Substitutions in a minibinder against an SmtB homolog

The target was the transcriptional repressor SmtB homolog, possibly a single domain of it.

Target sequence: MTEVCKVYEEHLDKILEAQAKIPEEEAVLEAADFFDALGNPTRLKILLALMEAGELCTCDLSAITKLSVSAISHQLRILKDRKIVTYRKDGKNVFYRLDDEHIRGILRTALAHLSEVK

Starting binder sequence: DEFEEEFERAAEEAERLGQIILEFRREAGDNEDLQEIVNSLEDNLDVAEDLLEEFERAARRGNRRSMRRVLRDIADVIADIQDIADRYERAAQ

Folding the sequences together gives this model.
Amino acid sequence: MTEVCKVYEEHLDKILEAQAKIPEEEAVLEAADFFDALGNPTRLKILLALMEAGELCTCDLSAITKLSVSAISHQLRILKDRKIVTYRKDGKNVFYRLDDEHIRGILRTALAHLSEVK
Amino acid sequence: DEFEEEFERAAEEAERLGQIILEFRREAGDNEDLQEIVNSLEDNLDVAEDLLEEFERAARRGNRRSMRRVLRDIADVIADIQDIADRYERAAQ
């Protein structure tokens, strides 16, 4: 190597401290998978509809997205298994919503950021 | 390994179903009921194809937990596509 970065030696304490604070590999992979699940346009449309409406059933989401009820059901199960959405039953009806405040916060912050960077 | 083999079988089945769905679209013509079934087939195939890509990303990351989870999701969607295809054939006959 012609030179190892000279700045490396001057920043060694910062480098070691940052390395120590990175989570274990398994946690980093879990975070990557979480963001990958959010990076699907169809799933984002579902999540944004839920954020706006609060709760929606599969038929509502089918109408909003113009995708079949079967396809929406698969997307919702995927999102539920990853704890991005949850549901409640009301008789025979199942109503989905965002799982918690953290999911809503992530979506809101991302949209606010994107609108500001135009 | 066993996940990669299962993935390859699922990818081959998705491709086969894609060809069948194209034939169904052509055969349905102006039949609105059949066209709606084909729409559902295409929507579900899109889900399966997206999941196949997710598997590839999980595999590149070496995340075997995610690989197993995604394979289960792929299998469920493919089984549903097969059931819907059977419904199309009954309705078309």
């Amino acid at each position: 190597m012609t030179e190892v970065c000279k700045v490396y030696e001057e920043h060694l304490d910062k480098i070691l401290e940052a390395q120590a604070k990175i989570p274990e590999e398994e946690a980093v992979l879990e975070a990557a998978d979480f963001f990958d699940a959010l990076g699907n346009p169809t799933r984002l449309k579902i999540l944004l509809a839920l954020m706006e409406a609060g709760e929606l059933c599969t038929c509502d989401l089918s109408a909003i997205t113009k995708l079949s009820v079967s396809a929406i059901s698969h997307q919702l199960r995927i999102l539920k298994d990853r704890k991005i959405v949850t549901y409640r039953k009301d008789g025979k009806n199942v109503f989905y919503r965002l799982d918690d405040e953290h999911i809503r916060g992530i979506l809101r912050t991302a949209l606010a950021h994107l609108s500001e960077v135009k | 390994d066993e996940f990669e083999e299962e993935f390859e079988r699922a990818a081959e089945e998705a491709e086969r179903l894609g060809q069948i769905i194209l034939e169904f679209r052509r055969e349905a013509g102006d039949n609105e009921d059949l066209q709606e079934i084909v729409n559902s087939l295409e929507d579900n195939l899109d889900v399966a194809e997206d999941l196949l890509e997710e598997f590839e990303r999980a595999a590149r990351r070496g995340n075997r937990r995610s690989m197993r989870r995604v394979l289960r999701d792929i299998a469920d969607v493919i089984a549903d596509i097969q059931d819907i295809a059977d419904r199309y054939e009954r309705a078309a006959q």

All structures and binding outcomes below were predicted from modeled complexes, and none was measured.

1. D76N seemed not to matter for predicted binding, so the starting design remained the baseline, the best design so far. In binder helix 3, D76 had rested against target R77 and formed a salt bridge with it. The uncharged asparagine only grazed target H74 and R77, which suggested that the ion pair was dispensable.

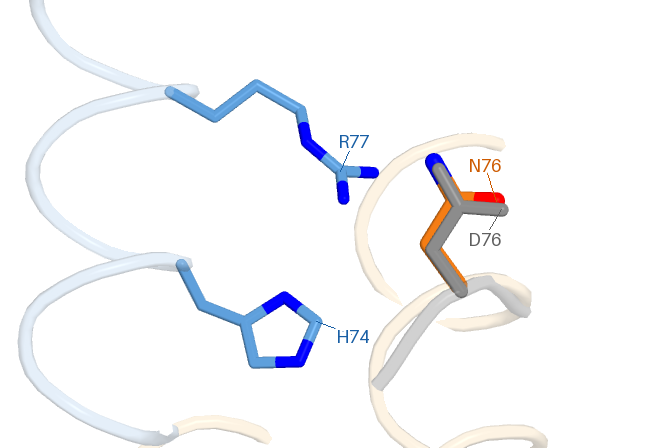
D76N beside target H74 and R77, with the old side chain in gray, the new one in orange and target residues in blue. These views use one predicted model apiece and draw its polar contacts as dashes; some don't hold up in repeat predictions, and the text doesn't count them.

2. D76G was predicted to be strongly affinity-reducing and was dropped. Glycine merely brushed target H74, and salt bridges from binder E54 to target R82 and from binder D73 to target R77 also disappeared. Since asparagine had been tolerated, the lost charge was an unlikely culprit. More plausibly, glycine's flexible backbone unsettled helix 3.

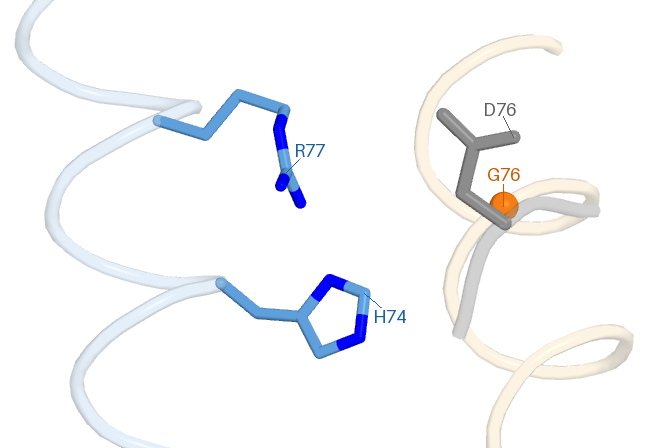
D76G with target H74 and R77.

3. With D83K, modeled recognition of the target continued essentially unaltered, and the baseline stood. Neither aspartate nor lysine made a lasting target contact from this position in helix 3, which probably explained why even a charge reversal had so little effect.

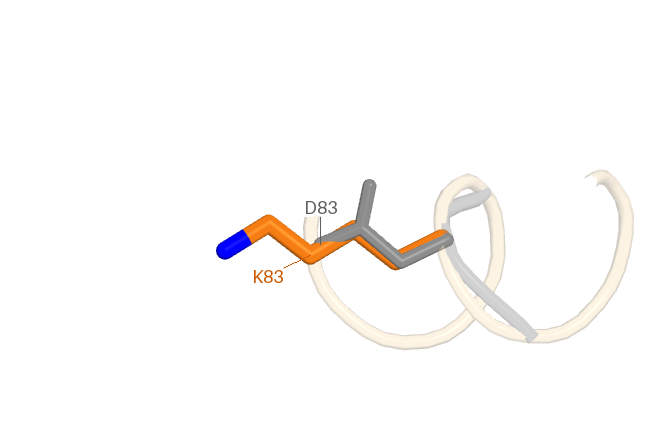
D83K, with no target residue close enough to be drawn.

4. D50E left the binder's predicted hold about as it was and was not kept. In helix 2, D50 had hydrogen-bonded to target N40. The longer glutamate preserved that bond and also reached target Q75. An extra hydrogen bond often gains little, because both partners must give up bonds to water to form it.

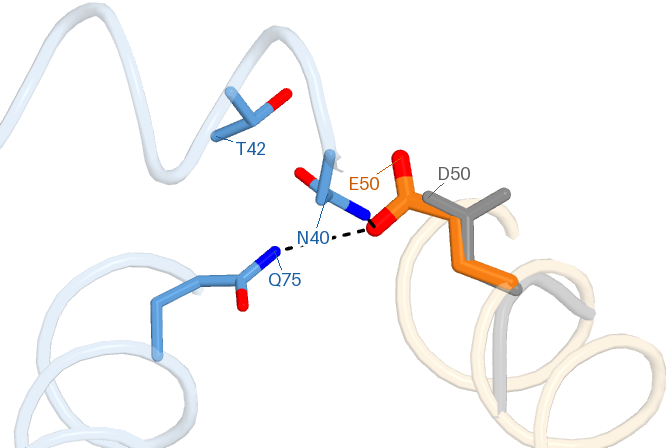
D50E with target N40, T42 and Q75.

5. R61F put the binder on par with the baseline in predicted binding, so arginine stayed. This helix 2 residue had lain against target D36 in a salt bridge, whereas phenylalanine only skimmed target L29. Binder E54 also lost its bridge to target R82, while binder N63 gained a hydrogen bond to the backbone of target L29, perhaps offsetting the losses.

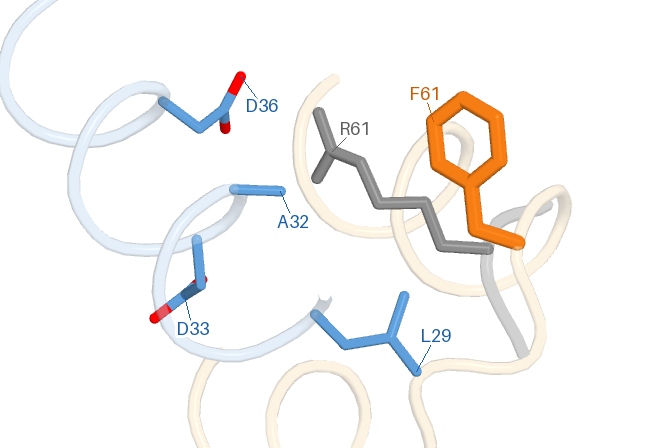
R61F with target L29, A32, D33 and D36.

6. When R57E was tried, modeled binding dropped sharply, and the variant was discarded. R57, in helix 2, had packed and paired with target D36, but glutamate held no stable contact. Binder V47 also left target A71, and binder E54 lost its bridge to target R82. Replacing an attractive charge with a repulsive one beside that aspartate probably disturbed the helix's seating.

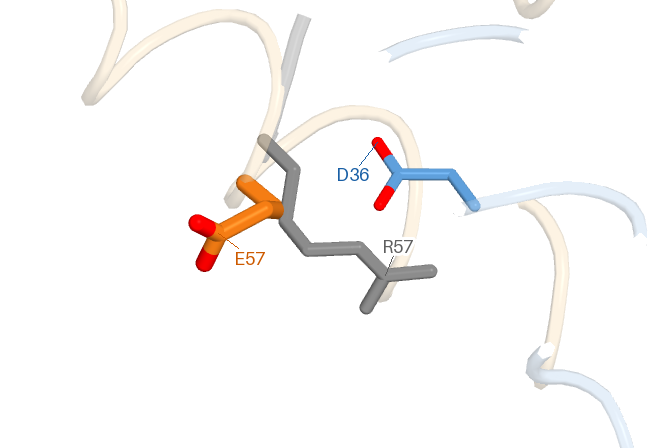
R57E with target D36.

7. N44E seemed to hurt predicted binding badly and was rejected. From helix 2, N44 had hydrogen-bonded to target S70 and fitted against both S70 and A71. Glutamate kept the S70 contacts and added a bond to target H74, but lost A71. Meanwhile, binder D73 and D76 lost their salt bridges to target R77. The longer, charged side chain may have displaced the neighboring helix.

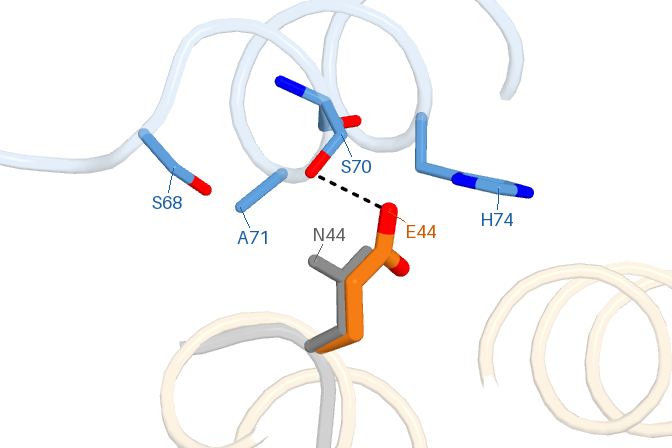
N44E with target S68, S70, A71 and H74.

8. R69Y was computed to be strongly affinity-reducing, leaving the baseline in place. In helix 3, R69 had leaned on target R82 despite their shared positive charge, and tyrosine found no lasting partner. Farther away, binder D43 and N44 lost their packing on target S68 and S70, respectively. Removing an apparent repulsion thus did not help, possibly because the arginine's packing supported the overall fit.

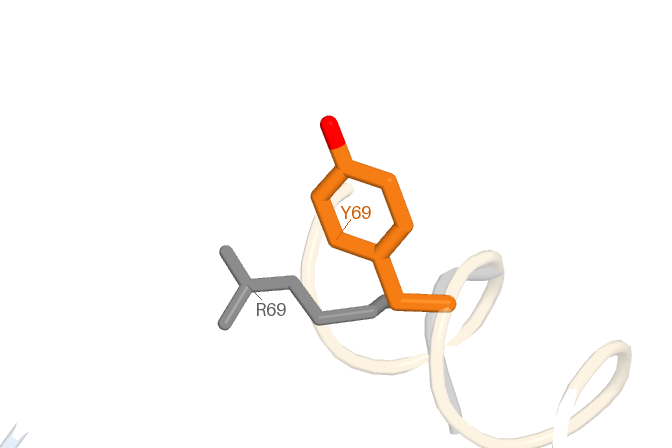
R69Y, with the old binder laid onto the new pose and no target residue close enough to be drawn.

9. With D73H, predicted recognition of the target improved, and this variant became the baseline. In helix 3, D73 had formed salt bridges with target R77 and R82 and touched I78, but sat near the like-charged target D81. Histidine packed against target R77, I78 and D81 and hydrogen-bonded to D81. Exchanging repulsion for a bond, with a ring to pack, apparently outweighed the lost bridges.

The change also spread. Binder S40 gained a hydrogen bond to target S70, and binder N63 one to the backbone of target L29, while binder E54 lost its bridge to target R82.

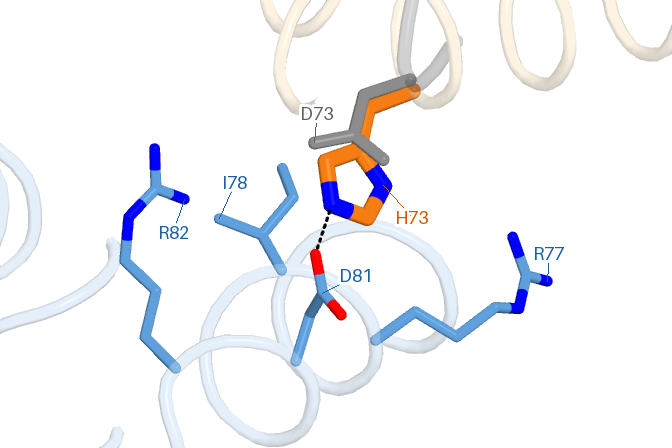
D73H with target R77, I78, D81 and R82.

10. R65K left the modeled hold on the target much as it was and was not adopted. In this baseline, R65 of helix 3 formed a salt bridge with target E30. Lysine kept the charge but made no persistent contact, so that bridge appeared to contribute little in this setting.

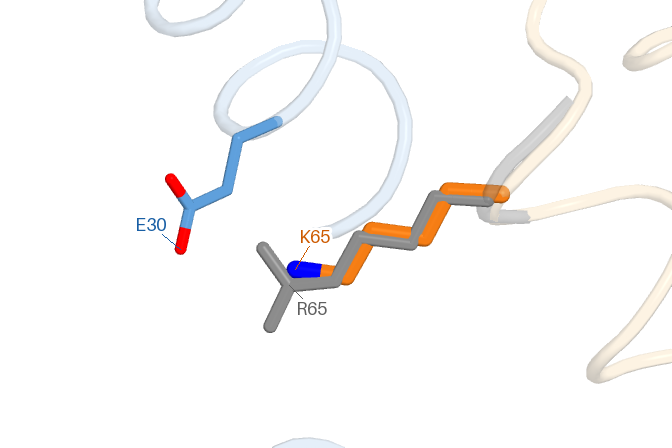
R65K with target E30.

11. N63S made the binder superior to the baseline in predicted binding and was carried forward alongside D73H. In the loop between helices 2 and 3, N63 had bonded to the backbone of target L29. Serine instead hydrogen-bonded to target D33. Binder R61 gained packing on target D33 and D36 and a salt bridge to D33, while binder S66 and R69 gave up their polar links to D33. The smaller residue probably let this end of the binder settle against the acidic patch.

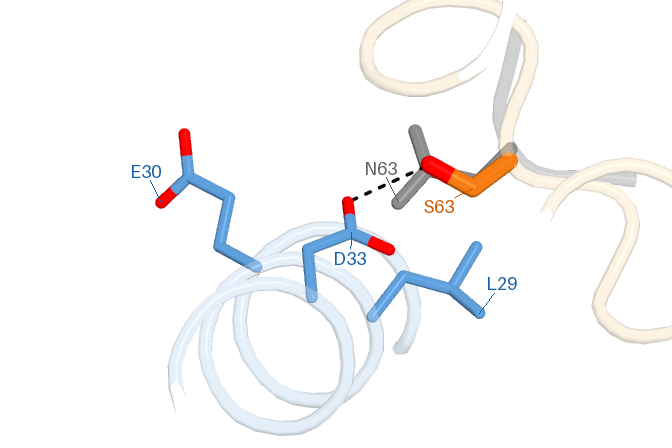
N63S with target L29, E30 and D33.

12. When L51E was tried, modeled binding fell, and leucine was retained. L51, in helix 2, had packed against target I78. Glutamate still touched I78 and added a salt bridge to target R43. The likely cost was placing a charge against a hydrophobic side chain, where shedding water can cost more than an ion pair repays.

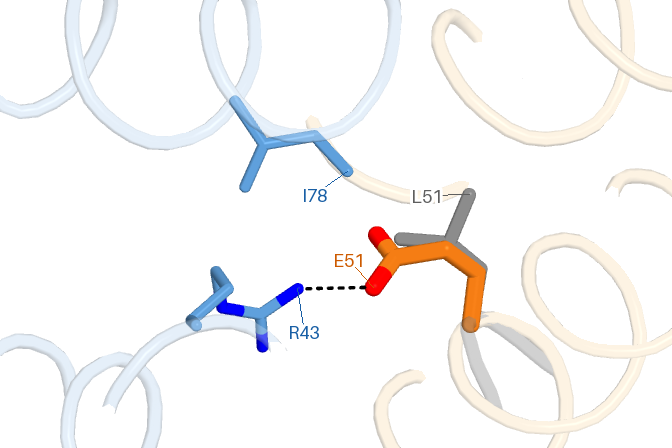
L51E with target R43 and I78.

13. E54D seemed to hurt predicted binding severely and was set aside. In helix 2, both residues formed a salt bridge with target R43 and lay near the like-charged target D36. The only contact lost was between binder S40 and target S70, so the contacts did not explain so large a drop. Aspartate's shorter reach and weaker helix preference may have contributed.

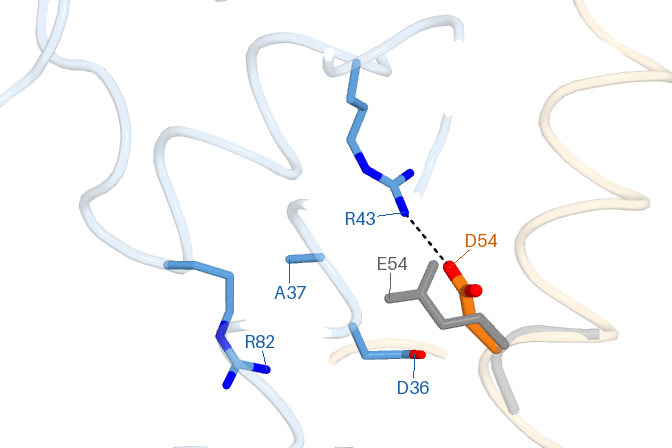
E54D with target D36, A37, R43 and R82.

14. S40P was predicted to be affinity-neutral, and the baseline was unchanged. Serine in helix 2 had hydrogen-bonded to target S70, whereas proline only grazed target S68 and S70. Binder N44 lost its packing but gained a bond to the backbone of target A71, and binder D43 gained one to target S68. These adjustments may have compensated, which was notable because proline often disrupts helices.

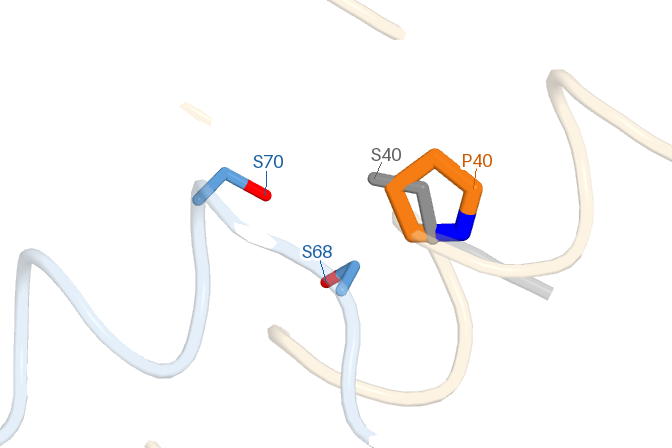
S40P with target S68 and S70.

15. With R61D, predicted recognition deteriorated greatly, and the substitution was rejected. By now, R61 in helix 2 packed on target A32, D33 and D36 and formed salt bridges with the aspartates. The variant could not be placed reliably on the target, so its contacts were unknown. Repulsion from the acidic patch was a plausible cause. Uncharged phenylalanine had been tolerated here, although in an earlier baseline where R61 did less.

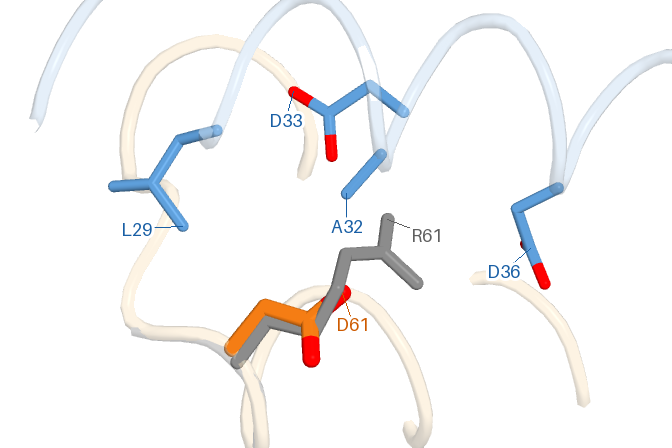
R61D, with the variant laid onto the earlier design's pose, beside target L29, A32, D33 and D36.

16. D43L left the predicted hold far looser and was not kept. D43, in helix 2, had nestled against the target loop at L67 and S68 and hydrogen-bonded to the S68 backbone. No dependable binding arrangement emerged for the variant. Leucine's side chain cannot make that bond, which suggested that this site needed a polar anchor despite the nearby target leucine.

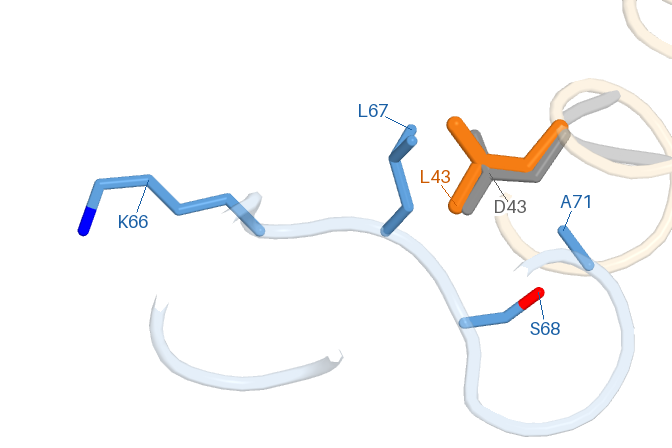
D43L, with the variant laid onto the earlier design's pose, beside target K66, L67, S68 and A71.

17. S66M made the binder inferior to the baseline in computed binding, so serine stayed. In helix 3, S66 had touched target D33 and hydrogen-bonded to target R82. Methionine kept only the D33 contact, and binder D80 lost its packing on target H74. A small hydroxyl probably suited the space between these charged residues better than a long nonpolar chain.

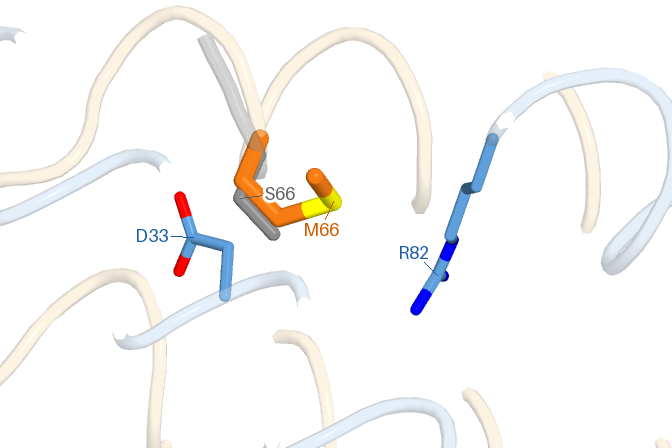
S66M with target D33 and R82.

18. When R65K was tried on the current baseline, modeled binding dropped steeply, and arginine was retained. R65, in helix 3, now bridged target E26 and E30 and packed on E30, while lysine again had no stable partner. Binder S40, R61 and S66 lost contacts too, despite gains at binder D50 and H73. The same substitution had been neutral before N63S, so the arginine's broad guanidinium group apparently mattered more once it engaged both glutamates.

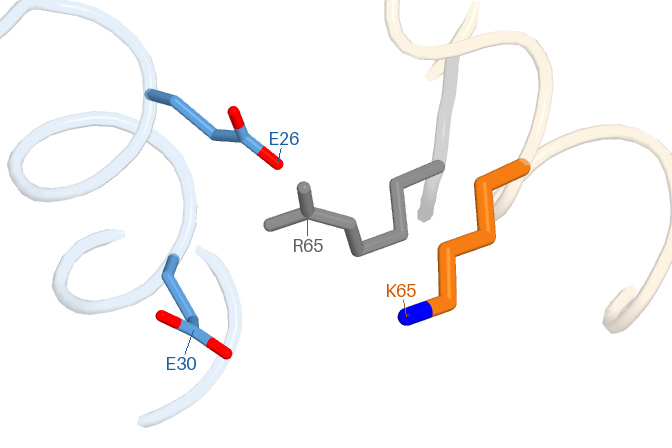
R65K with target E26 and E30.

The best design overall combined D73H and N63S. It was predicted to bind far better than the starting design, and its interface was modeled with confidence.

Final binder sequence: DEFEEEFERAAEEAERLGQIILEFRREAGDNEDLQEIVNSLEDNLDVAEDLLEEFERAARRGSRRSMRRVLRHIADVIADIQDIADRYERAAQ

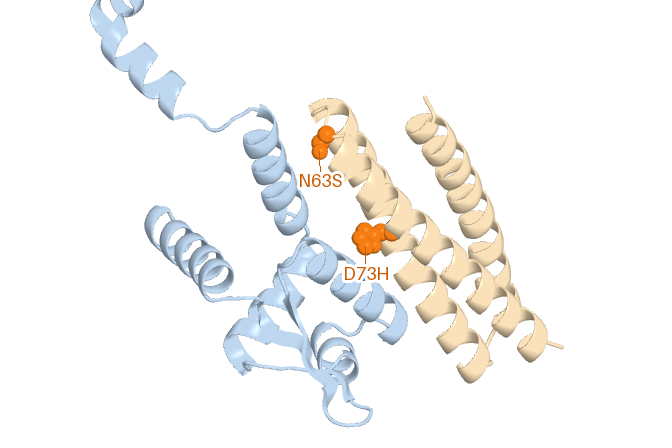
The whole final complex, with the target in pale blue, the binder in pale orange and side chains that differ from the start as orange spheres.

Taken together, the predictions favored arginines at binder positions 57, 61 and 65, facing the acidic target residues E26, E30, D33 and D36. Small hydroxyl side chains at binder 63 and 66 suited the area around target D33. Near target R77, I78 and D81, the models preferred histidine to aspartate at binder 73, with hydrophobic leucine at 51 and arginine at 69. They also favored binder E54 opposite target R43, and the short polar binder residues D43 and N44 against target L67 through A71.

The predictions argued against acidic residues at binder 51, 57 and 61, nonpolar replacements at 43 and 66, tyrosine at 69 and glycine at 76. Even modest changes, such as N44E, E54D and, in the final setting, R65K, were disfavored. Binder positions 40, 50, 76 and 83 each tolerated a substitution, but as R65K showed, such tolerance could vanish once a neighboring residue changed.